Mutating a nanobody against DhaG

Our starting design is a nanobody modelled with all three CDR loops facing the DhaG protein from Bacillota. The structures and effects that follow come from a structural model, so they are plausible predictions that no experiment has checked.

The target: MINEDMVKKITSDLVSSLKPNKLTLDIAKKLLDKAENKAKEINIPVVIALVDEGGNLIAQHKMDDALLISVSLSLNKAYTSVATKMSTENLSELILPGKPLYTLENIKNITAVGGGIPIIINGNIVGAIGVSGGSVEEDILIAKSALEKI

The starting nanobody: EVQLVESGGGLVQPGGSLRLSCAASGFTVETLAAAWFRQAPGKEREGVSGINLNDGSTYYADSVKGRFTISSDNAKNTVYLQMNSLRPEDTAVYYCARSWNSIPGLRKPSDWDYWGKGTLVTVSS

In silico complex, binder last:
């Protein structure tokens, strides 16, 4: 006898076997589009970077009128998220004066400012998104909105 | 849209067990953390247990340590709470939550991005 729970398990196993174990360019393009749509909605020009699990750039979009410094910051936020396996928002809480990691930002390419989030598929970090151009809260909102659905 | 759906609640006698499930849908990529919170009548919502989905680290409120176990099945986008040795004071609506941040500890409800609608657990003779 096949019951509802068995059907759900079989369906879930099949869907999981079809999921990519990698942050592909196609997925990165969709994430860029979703981040840009949110940024346009709140009228904040940003730069959005996607890196793979090794911290290598997959794709980056600079919206018209986004700040030049956001090119470097978006990339560094994405890199930092992969390198530390945490969001740059979480990391910022650990580098406060008096905390064990407070000198971490002295390392090249590390930026502990919110807007970087690791990307997880099938329990594995496959890359990260980094957003820069608005307030910290706006950068985080844009990054989270991109990850909700494609 | 993102949805979290809890199941497995019900009425159980003291000392009994229940297993709660929280199925997530609407994500293309996974959140970094999941948790169970509970709210008893007249009380504030409190953290029960949490798990960081990227490394499997777990956290428990002191009141449930040794009795409750959180786990995940990432293939099903489902998080579980095995509740053993249930007591009347465990009676509450149990909510699952998800966050895009790794969560060191249970933290407060405002740190969680998505919530389920809750499932009622009643522990009484």
């Amino acid at each position: 006898m096949i019951n509802e729970d068995m059907v759900k398990k079989i369906t879930s196993d099949l869907v999981s076997s079809l999921k990519p174990n990698k942050l592909t360019l196609d997925i990165a393009k969709k994430l860029l589009d979703k981040a840009e749509n949110k940024a346009k909605e709140i009228n904040i020009p940003v730069v959005i970077a996607l890196v793979d699990e090794g911290g290598n750039l997959i794709a980056q979009h600079k919206m018209d009128d986004a700040l030049l410094i956001s090119v470097s910051l978006s990339l560094n936020k994405a890199y930092t998220s992969v390198a530390t396996k945490m969001s740059t928002e979480n990391l910022s809480e650990l580098i406060l004066p008096g905390k064990p990691l407070y000198t971490l930002e002295n390392i090249k390419n590390i930026t502990a400012v919110g807007g970087g989030i690791p990307i997880i598929i099938n329990g594995n970090i496959v890359g990260a998104i980094g957003v820069s151009g608005g307030s910290v809260e706006e950068d985080i909102l844009i990054a989270k909105s991109a990850l909700e659905k494609i | 849209e993102v949805q979290l759906v809890e199941s497995g609640g019900g009425l159980v006698q003291p000392g009994g067990s229940l297993r709660l499930s929280c199925a997530a849908s609407g994500f293309t990529v996974e959140t970094l953390a999941a948790a169970w919170f509970r709210q008893a009548p007249g009380k504030e919502r409190e953290g029960v247990s949490g798990i960081n989905l990227n490394d499997g680290s777990t956290y428990y409120a002191d009141s449930v340590k040794g009795r409750f176990t959180i786990s995940s099945d990432n293939a099903k986008n489902t998080v579980y709470l095995q509740m053993n040795s249930l007591r009347p004071e465990d009676t509450a609506v149990y909510y699952c939550a998800r966050s895009w941040n790794s969560i060191p500890g249970l933290r407060k409800p405002s740190d969680w991005d998505y919530w389920g609608k809750g499932t009622l657990v009643t522990v009484s003779s």

Numbering runs sequentially along each chain, not by an antibody scheme. CDR1 lies along a hydrophobic target strand: its V29 and L32 cover the target's P118 to I121, and its E30 pairs backbone to backbone with the target's I120. In CDR3, W100 rests against the target's I117, K144 and L147, surrounded by polar contacts. CDR2 only skims the surface.

Each variant carries one or more mutations in the nanobody and is compared with the working design, the best one so far.

Variant 1. N54->H + N101->F is predicted to be damaging. N54 in CDR2 only grazes the target, while N101 in CDR3 hydrogen-bonds to the target's S87 and E89. Phenylalanine cannot make those bonds, but the model finds no reliable placement for this variant, and either mutation could be responsible.

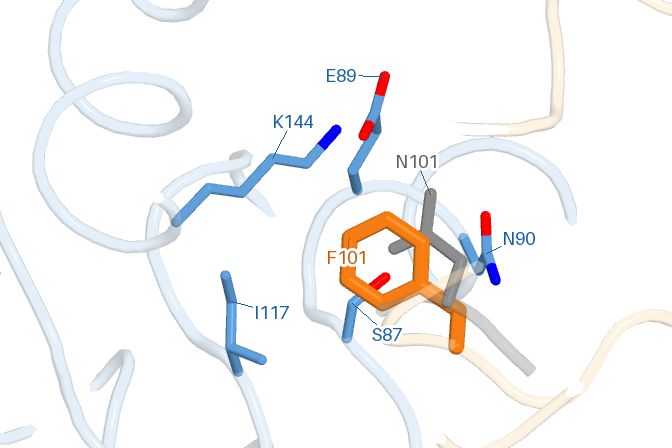
N101->F beside the target's S87, E89 and N90, with the old side chain gray, the new one orange and target residues blue. Each close-up shows one of several predicted models, with close polar atoms joined by dashes; the discussion ignores those that don't recur across predictions.

Variant 2. N54->R is computed to be unfavorable. The asparagine sits lightly near the target's K85, I120, G123 and I125; with arginine, the complex becomes uncertain. A long, positive side chain may fit poorly beside a lysine and hydrophobic residues.

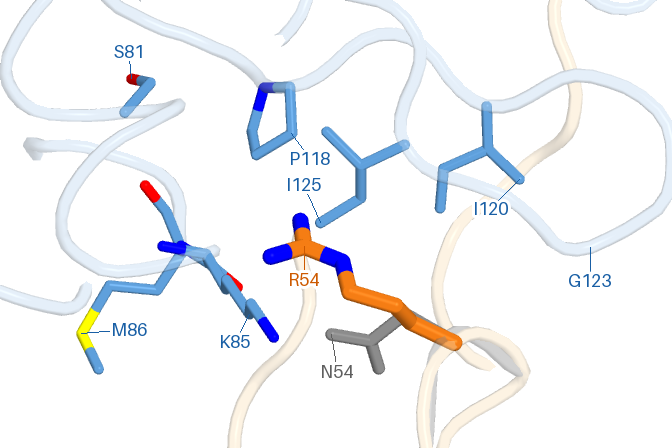
N54->R, laid onto the earlier design's pose, near the target's K85, I120, G123 and I125.

Variant 3. With F27->N + W100->L, predicted affinity falls, and no dependable binding mode remains. F27 in CDR1 merely brushes the target's E148, whereas W100 covers the target's I117, K144 and L147. Leucine would probably leave some of that patch bare, though neither mutation is tested alone.

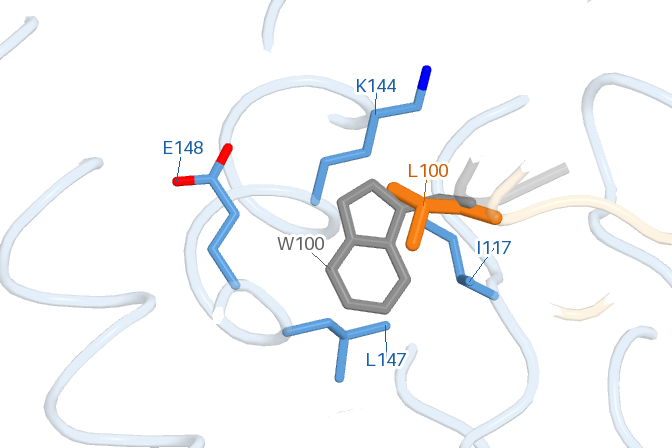
W100->L with the target's I117, K144, L147 and E148.

Variant 4. Y114->R is predicted to be damaging. This CDR3 tyrosine lies against the target's E148 and hydrogen-bonds to it. Arginine offers a complementary charge, yet the model cannot settle on a complex, which suggests that the ring's fit matters more.

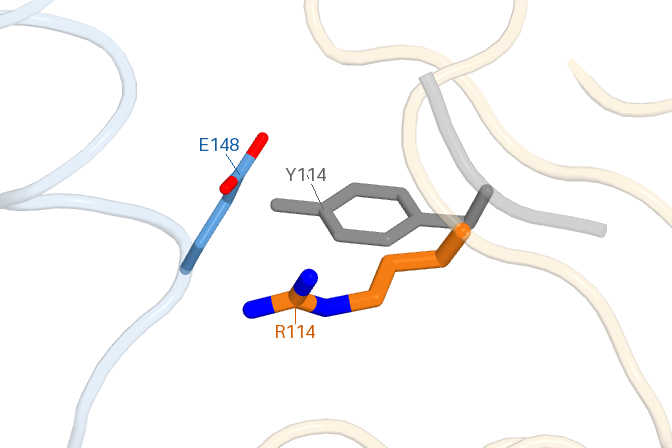
Y114->R beside the target's E148.

Variant 5. Predicted affinity falls with D113->L. The aspartate, in CDR3, forms a salt bridge with the target's K144. Leucine has no charge to offer that lysine, a likely reason why the nanobody's position becomes uncertain.

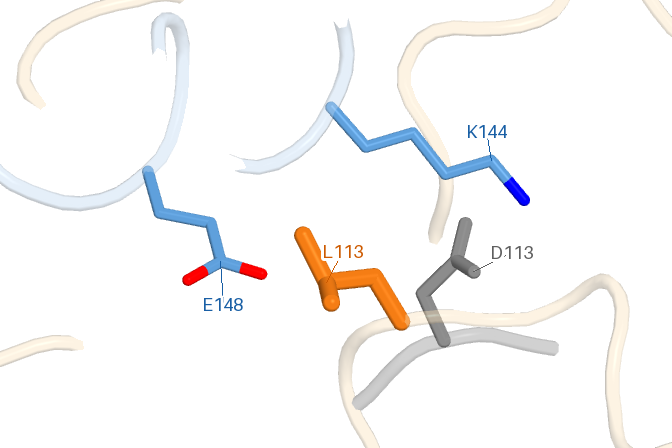
D113->L near the target's K144 and E148.

Variant 6. L53->T is predicted to be advantageous. The leucine, in CDR2, hardly reaches the target's G123, and the smaller, more polar threonine makes no persistent contact here, so the contacts do not explain the gain. T53 enters the working design.

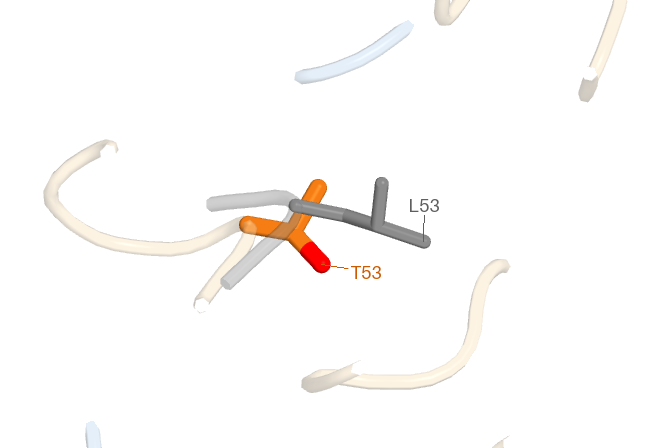
L53->T, with no target residue close enough to be drawn.

Variant 7. With T28->Y + D55->G, predicted affinity rises sharply. T28 in CDR1 touches the target's last residue, I150, and hydrogen-bonds to its backbone. The tyrosine instead lies against L31 and K34 on a target helix, and the backbones of both Y28 and V29 now bond to the target's L147. Position 55 in CDR2 has no steady contact before or after. A ring suits the greasy parts of leucine and lysine, but the glycine may also help by letting its loop bend. Both mutations are carried forward.

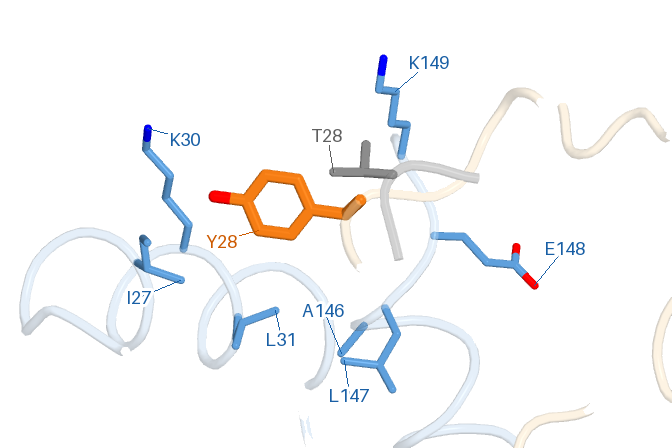
T28->Y among the target's I27, K30, L31 and L147.

Variant 8. Y28->D + E30->D is computed to be unfavorable. D28 gains a salt bridge with the target's K34 but gives up the ring's contact with L31. The shorter D30 keeps its hydrogen bonds yet no longer leans on the target's N122, and V29 loses its backbone bond to the target's L147. The new charge pair apparently cannot repay these losses.

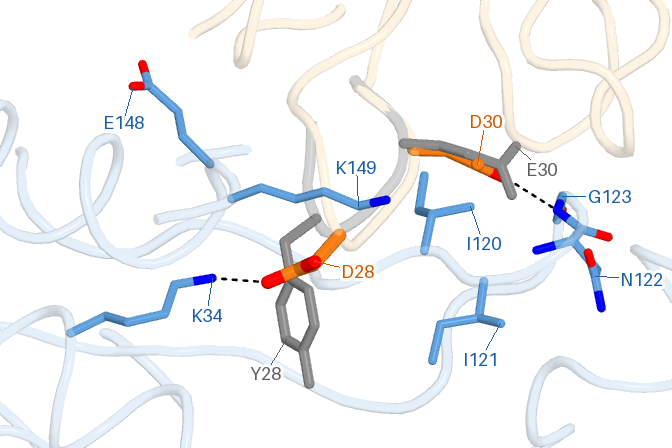
Y28->D + E30->D with the target's K34, I120, N122 and K149.

Variant 9. R107->K is predicted to be tolerated, with essentially no change. Either side chain reaches from CDR3 to form a salt bridge with the target's E93, so the positive charge seems to be what counts. The working design keeps arginine.

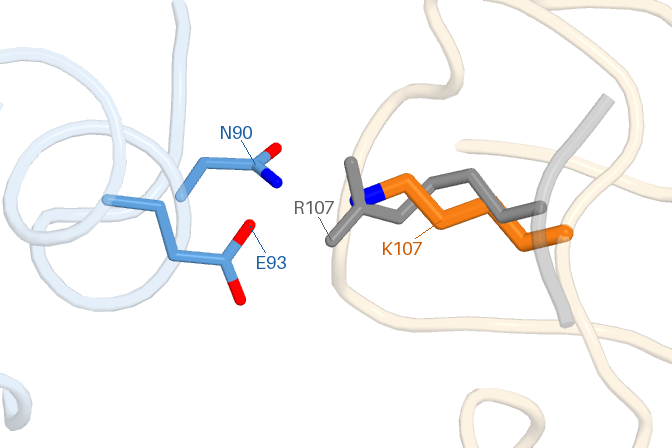
R107->K near the target's N90 and E93.

Variant 10. N101->K is computed to be favorable. The asparagine's hydrogen bonds to the target's S87 and E89 give way to salt bridges with E89 and E93, while contact with N90 remains. The backbone of the nanobody's W100 now bonds to S87. A long, positive side chain plausibly suits this acidic helix, and K101 joins the working design.

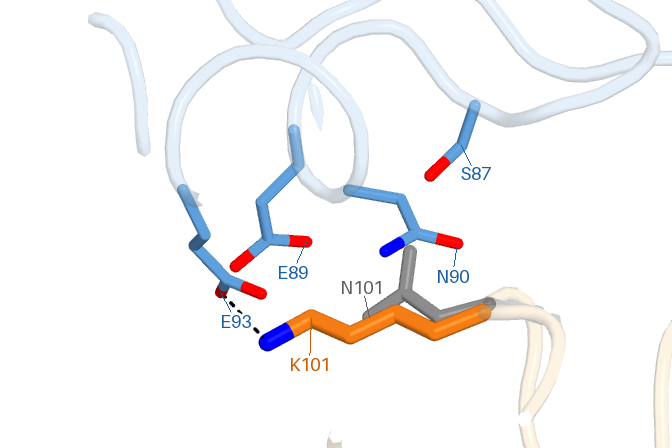
N101->K with the target's S87, E89, N90 and E93.

Variant 11. N52->D is predicted to be severely damaging. Neither residue at this CDR2 position holds a contact with the target, but others suffer: Y28 leaves the target's K34, V29 loses its bond to L147, and N54 loses a bond it has by now formed to the backbone of the target's G123. The added charge may disturb how the loops sit.

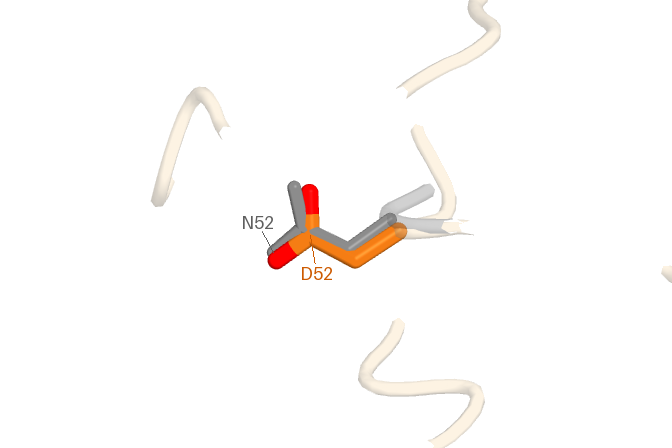
N52->D, with no target residue within drawing range.

Variant 12. Predicted affinity falls steeply with G55->V. The glycine just skims the target's G123, and valine has no lasting contact. T53 comes off the target's I120, which it touches in the working design, while N54 and W100 lose their bonds to the target's G123 and S87. A branched side chain probably hinders the turn CDR2 needs.

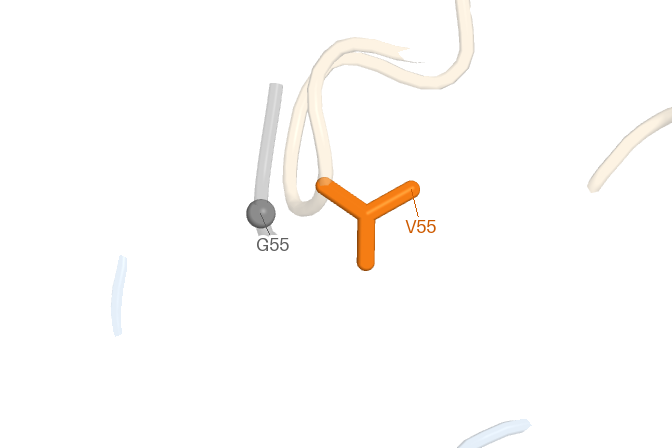
G55->V, shown without target residues because none is near enough.

Variant 13. A34->S + K101->N is computed to be about neutral. Position 34 in CDR1 stays off the target. N101 trades the salt bridges for its earlier hydrogen bonds to the target's S87 and E89, and W100 loses its bond to S87. Either serine compensates or lysine's advantage is modest; the contacts do not say which. Neither mutation is kept.

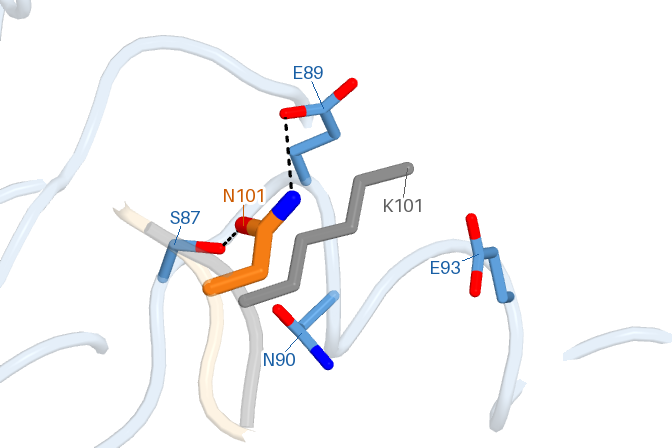
K101->N with the target's S87, E89, N90 and E93.

Variant 14. For K101->N + G105->S, predicted affinity falls. The salt bridges and W100's backbone bond go again, and this time N101 bonds to the target's S87 but not E89. A new contact between the nanobody's S102 and the target's M86 does not make up the difference. Position 105 stays clear of the target, though losing its glycine might strain CDR3.

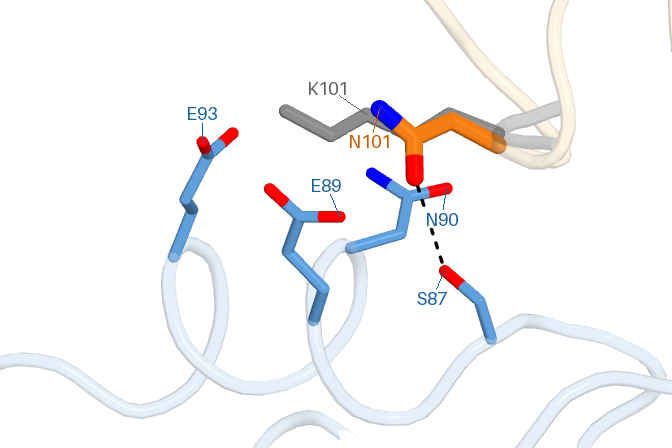
K101->N beside the target's S87, E89, N90 and E93.

Variant 15. T31->V + K101->N is computed to be strongly unfavorable. T31 in CDR1 only brushes the target's I120, and valine makes no steady contact. Besides the salt bridges from position 101, the contacts of V29's backbone, T53 and N54 with the target's L147, I120 and G123, respectively, disappear.

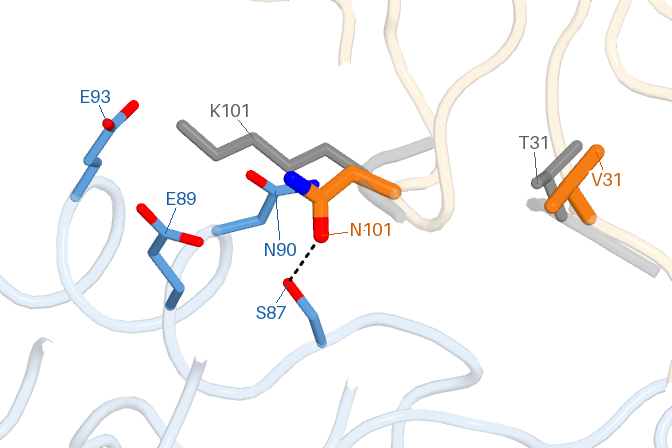
T31->V + K101->N, with the target's S87, E89, N90 and E93 drawn.

Variant 16. T31->V alone is predicted to be very damaging. The same V29, T53 and N54 contacts vanish with K101 still present, so valine is sufficient for a large loss. It has nearly threonine's shape but lacks the hydroxyl, which may help hold CDR1 and CDR2 in place.

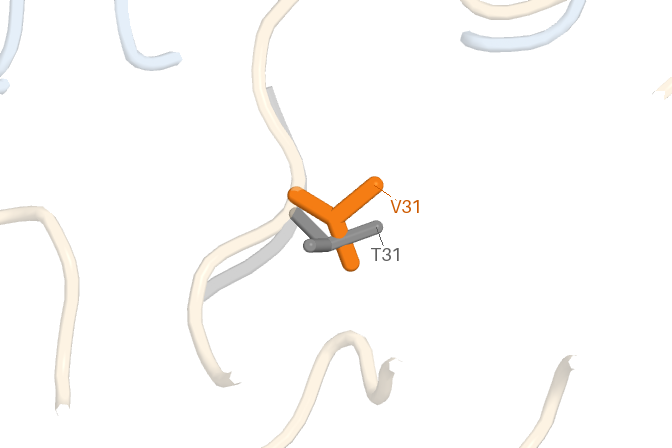
T31->V, with no target residue close enough to appear.

Variant 17. With L106->I + D113->Y, predicted affinity falls sharply, and the model no longer places the nanobody reliably. L106 in CDR3 has no steady target contact to lose, while tyrosine cannot reproduce D113's salt bridge with the target's K144. That echoes variant 5, although the isoleucine may contribute.

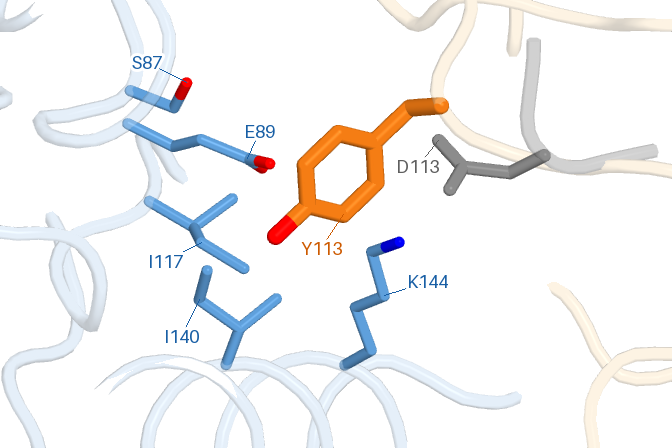
D113->Y near the target's E89, I117, I140 and K144.

Variant 18. Y28->W + N54->T is computed to be unfavorable. The larger ring keeps the target's K30 and K149 and reaches I27, but leaves L31 and K34. T54 touches the target's I120 and I125 without asparagine's bond to G123. The nanobody gains contacts elsewhere, including N74 with the target's G123 and A75 with K19, while V29 loses its bond to L147. This suggests a shifted fit, to which either mutation could contribute.

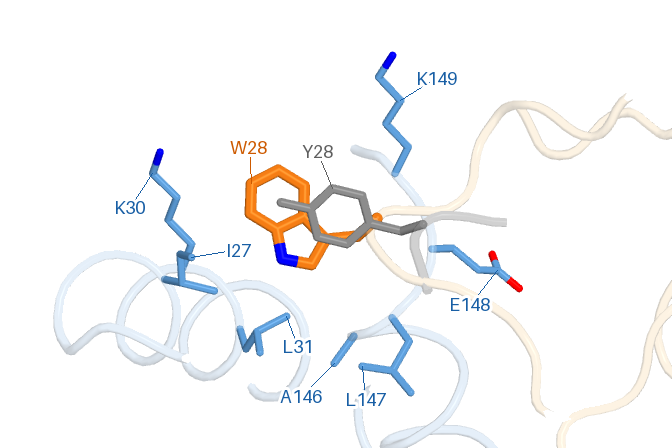
Y28->W among the target's I27, K30, L31 and L147.

The best design overall is variant 10, carrying T28->Y + L53->T + D55->G + N101->K. Its modelled interface is confident, and its predicted affinity is far above that of the start.

Its sequence: EVQLVESGGGLVQPGGSLRLSCAASGFYVETLAAAWFRQAPGKEREGVSGINTNGGSTYYADSVKGRFTISSDNAKNTVYLQMNSLRPEDTAVYYCARSWKSIPGLRKPSDWDYWGKGTLVTVSS

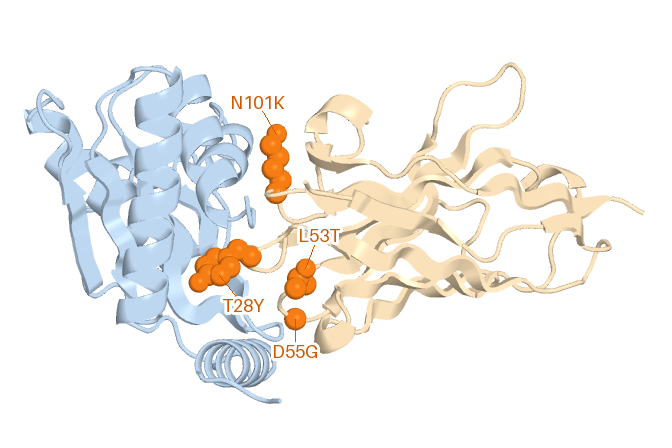
The whole final complex, with the target pale blue, the nanobody pale orange and the side chains that differ from the start as orange spheres.

So what does this target want? The predictions favor a hydrophobic center, with the nanobody's V29, L32 and W100 covering the target's strand from I117 to I120 and nearby L147. They favor CDR1 backbone bonds to the target's I120 and L147, with glutamate at 30 and tyrosine at 28 against the neighboring helix, though that tyrosine is never tested apart from G55.

Around this center, the predictions favor matched polar groups in CDR3: aspartate at 113 for the target's K144, tyrosine at 114 for E148, and arginine or lysine at 107 for E93. Lysine at 101 suits the target's E89 and E93, perhaps by a modest margin.

They also favor keeping T31, N52, T53, N54 and G55, which appear to support the fit despite little direct contact. The things to avoid are valine at 31 or 55, aspartate at 52, arginine at 54 or 114, and hydrophobic replacements for D113.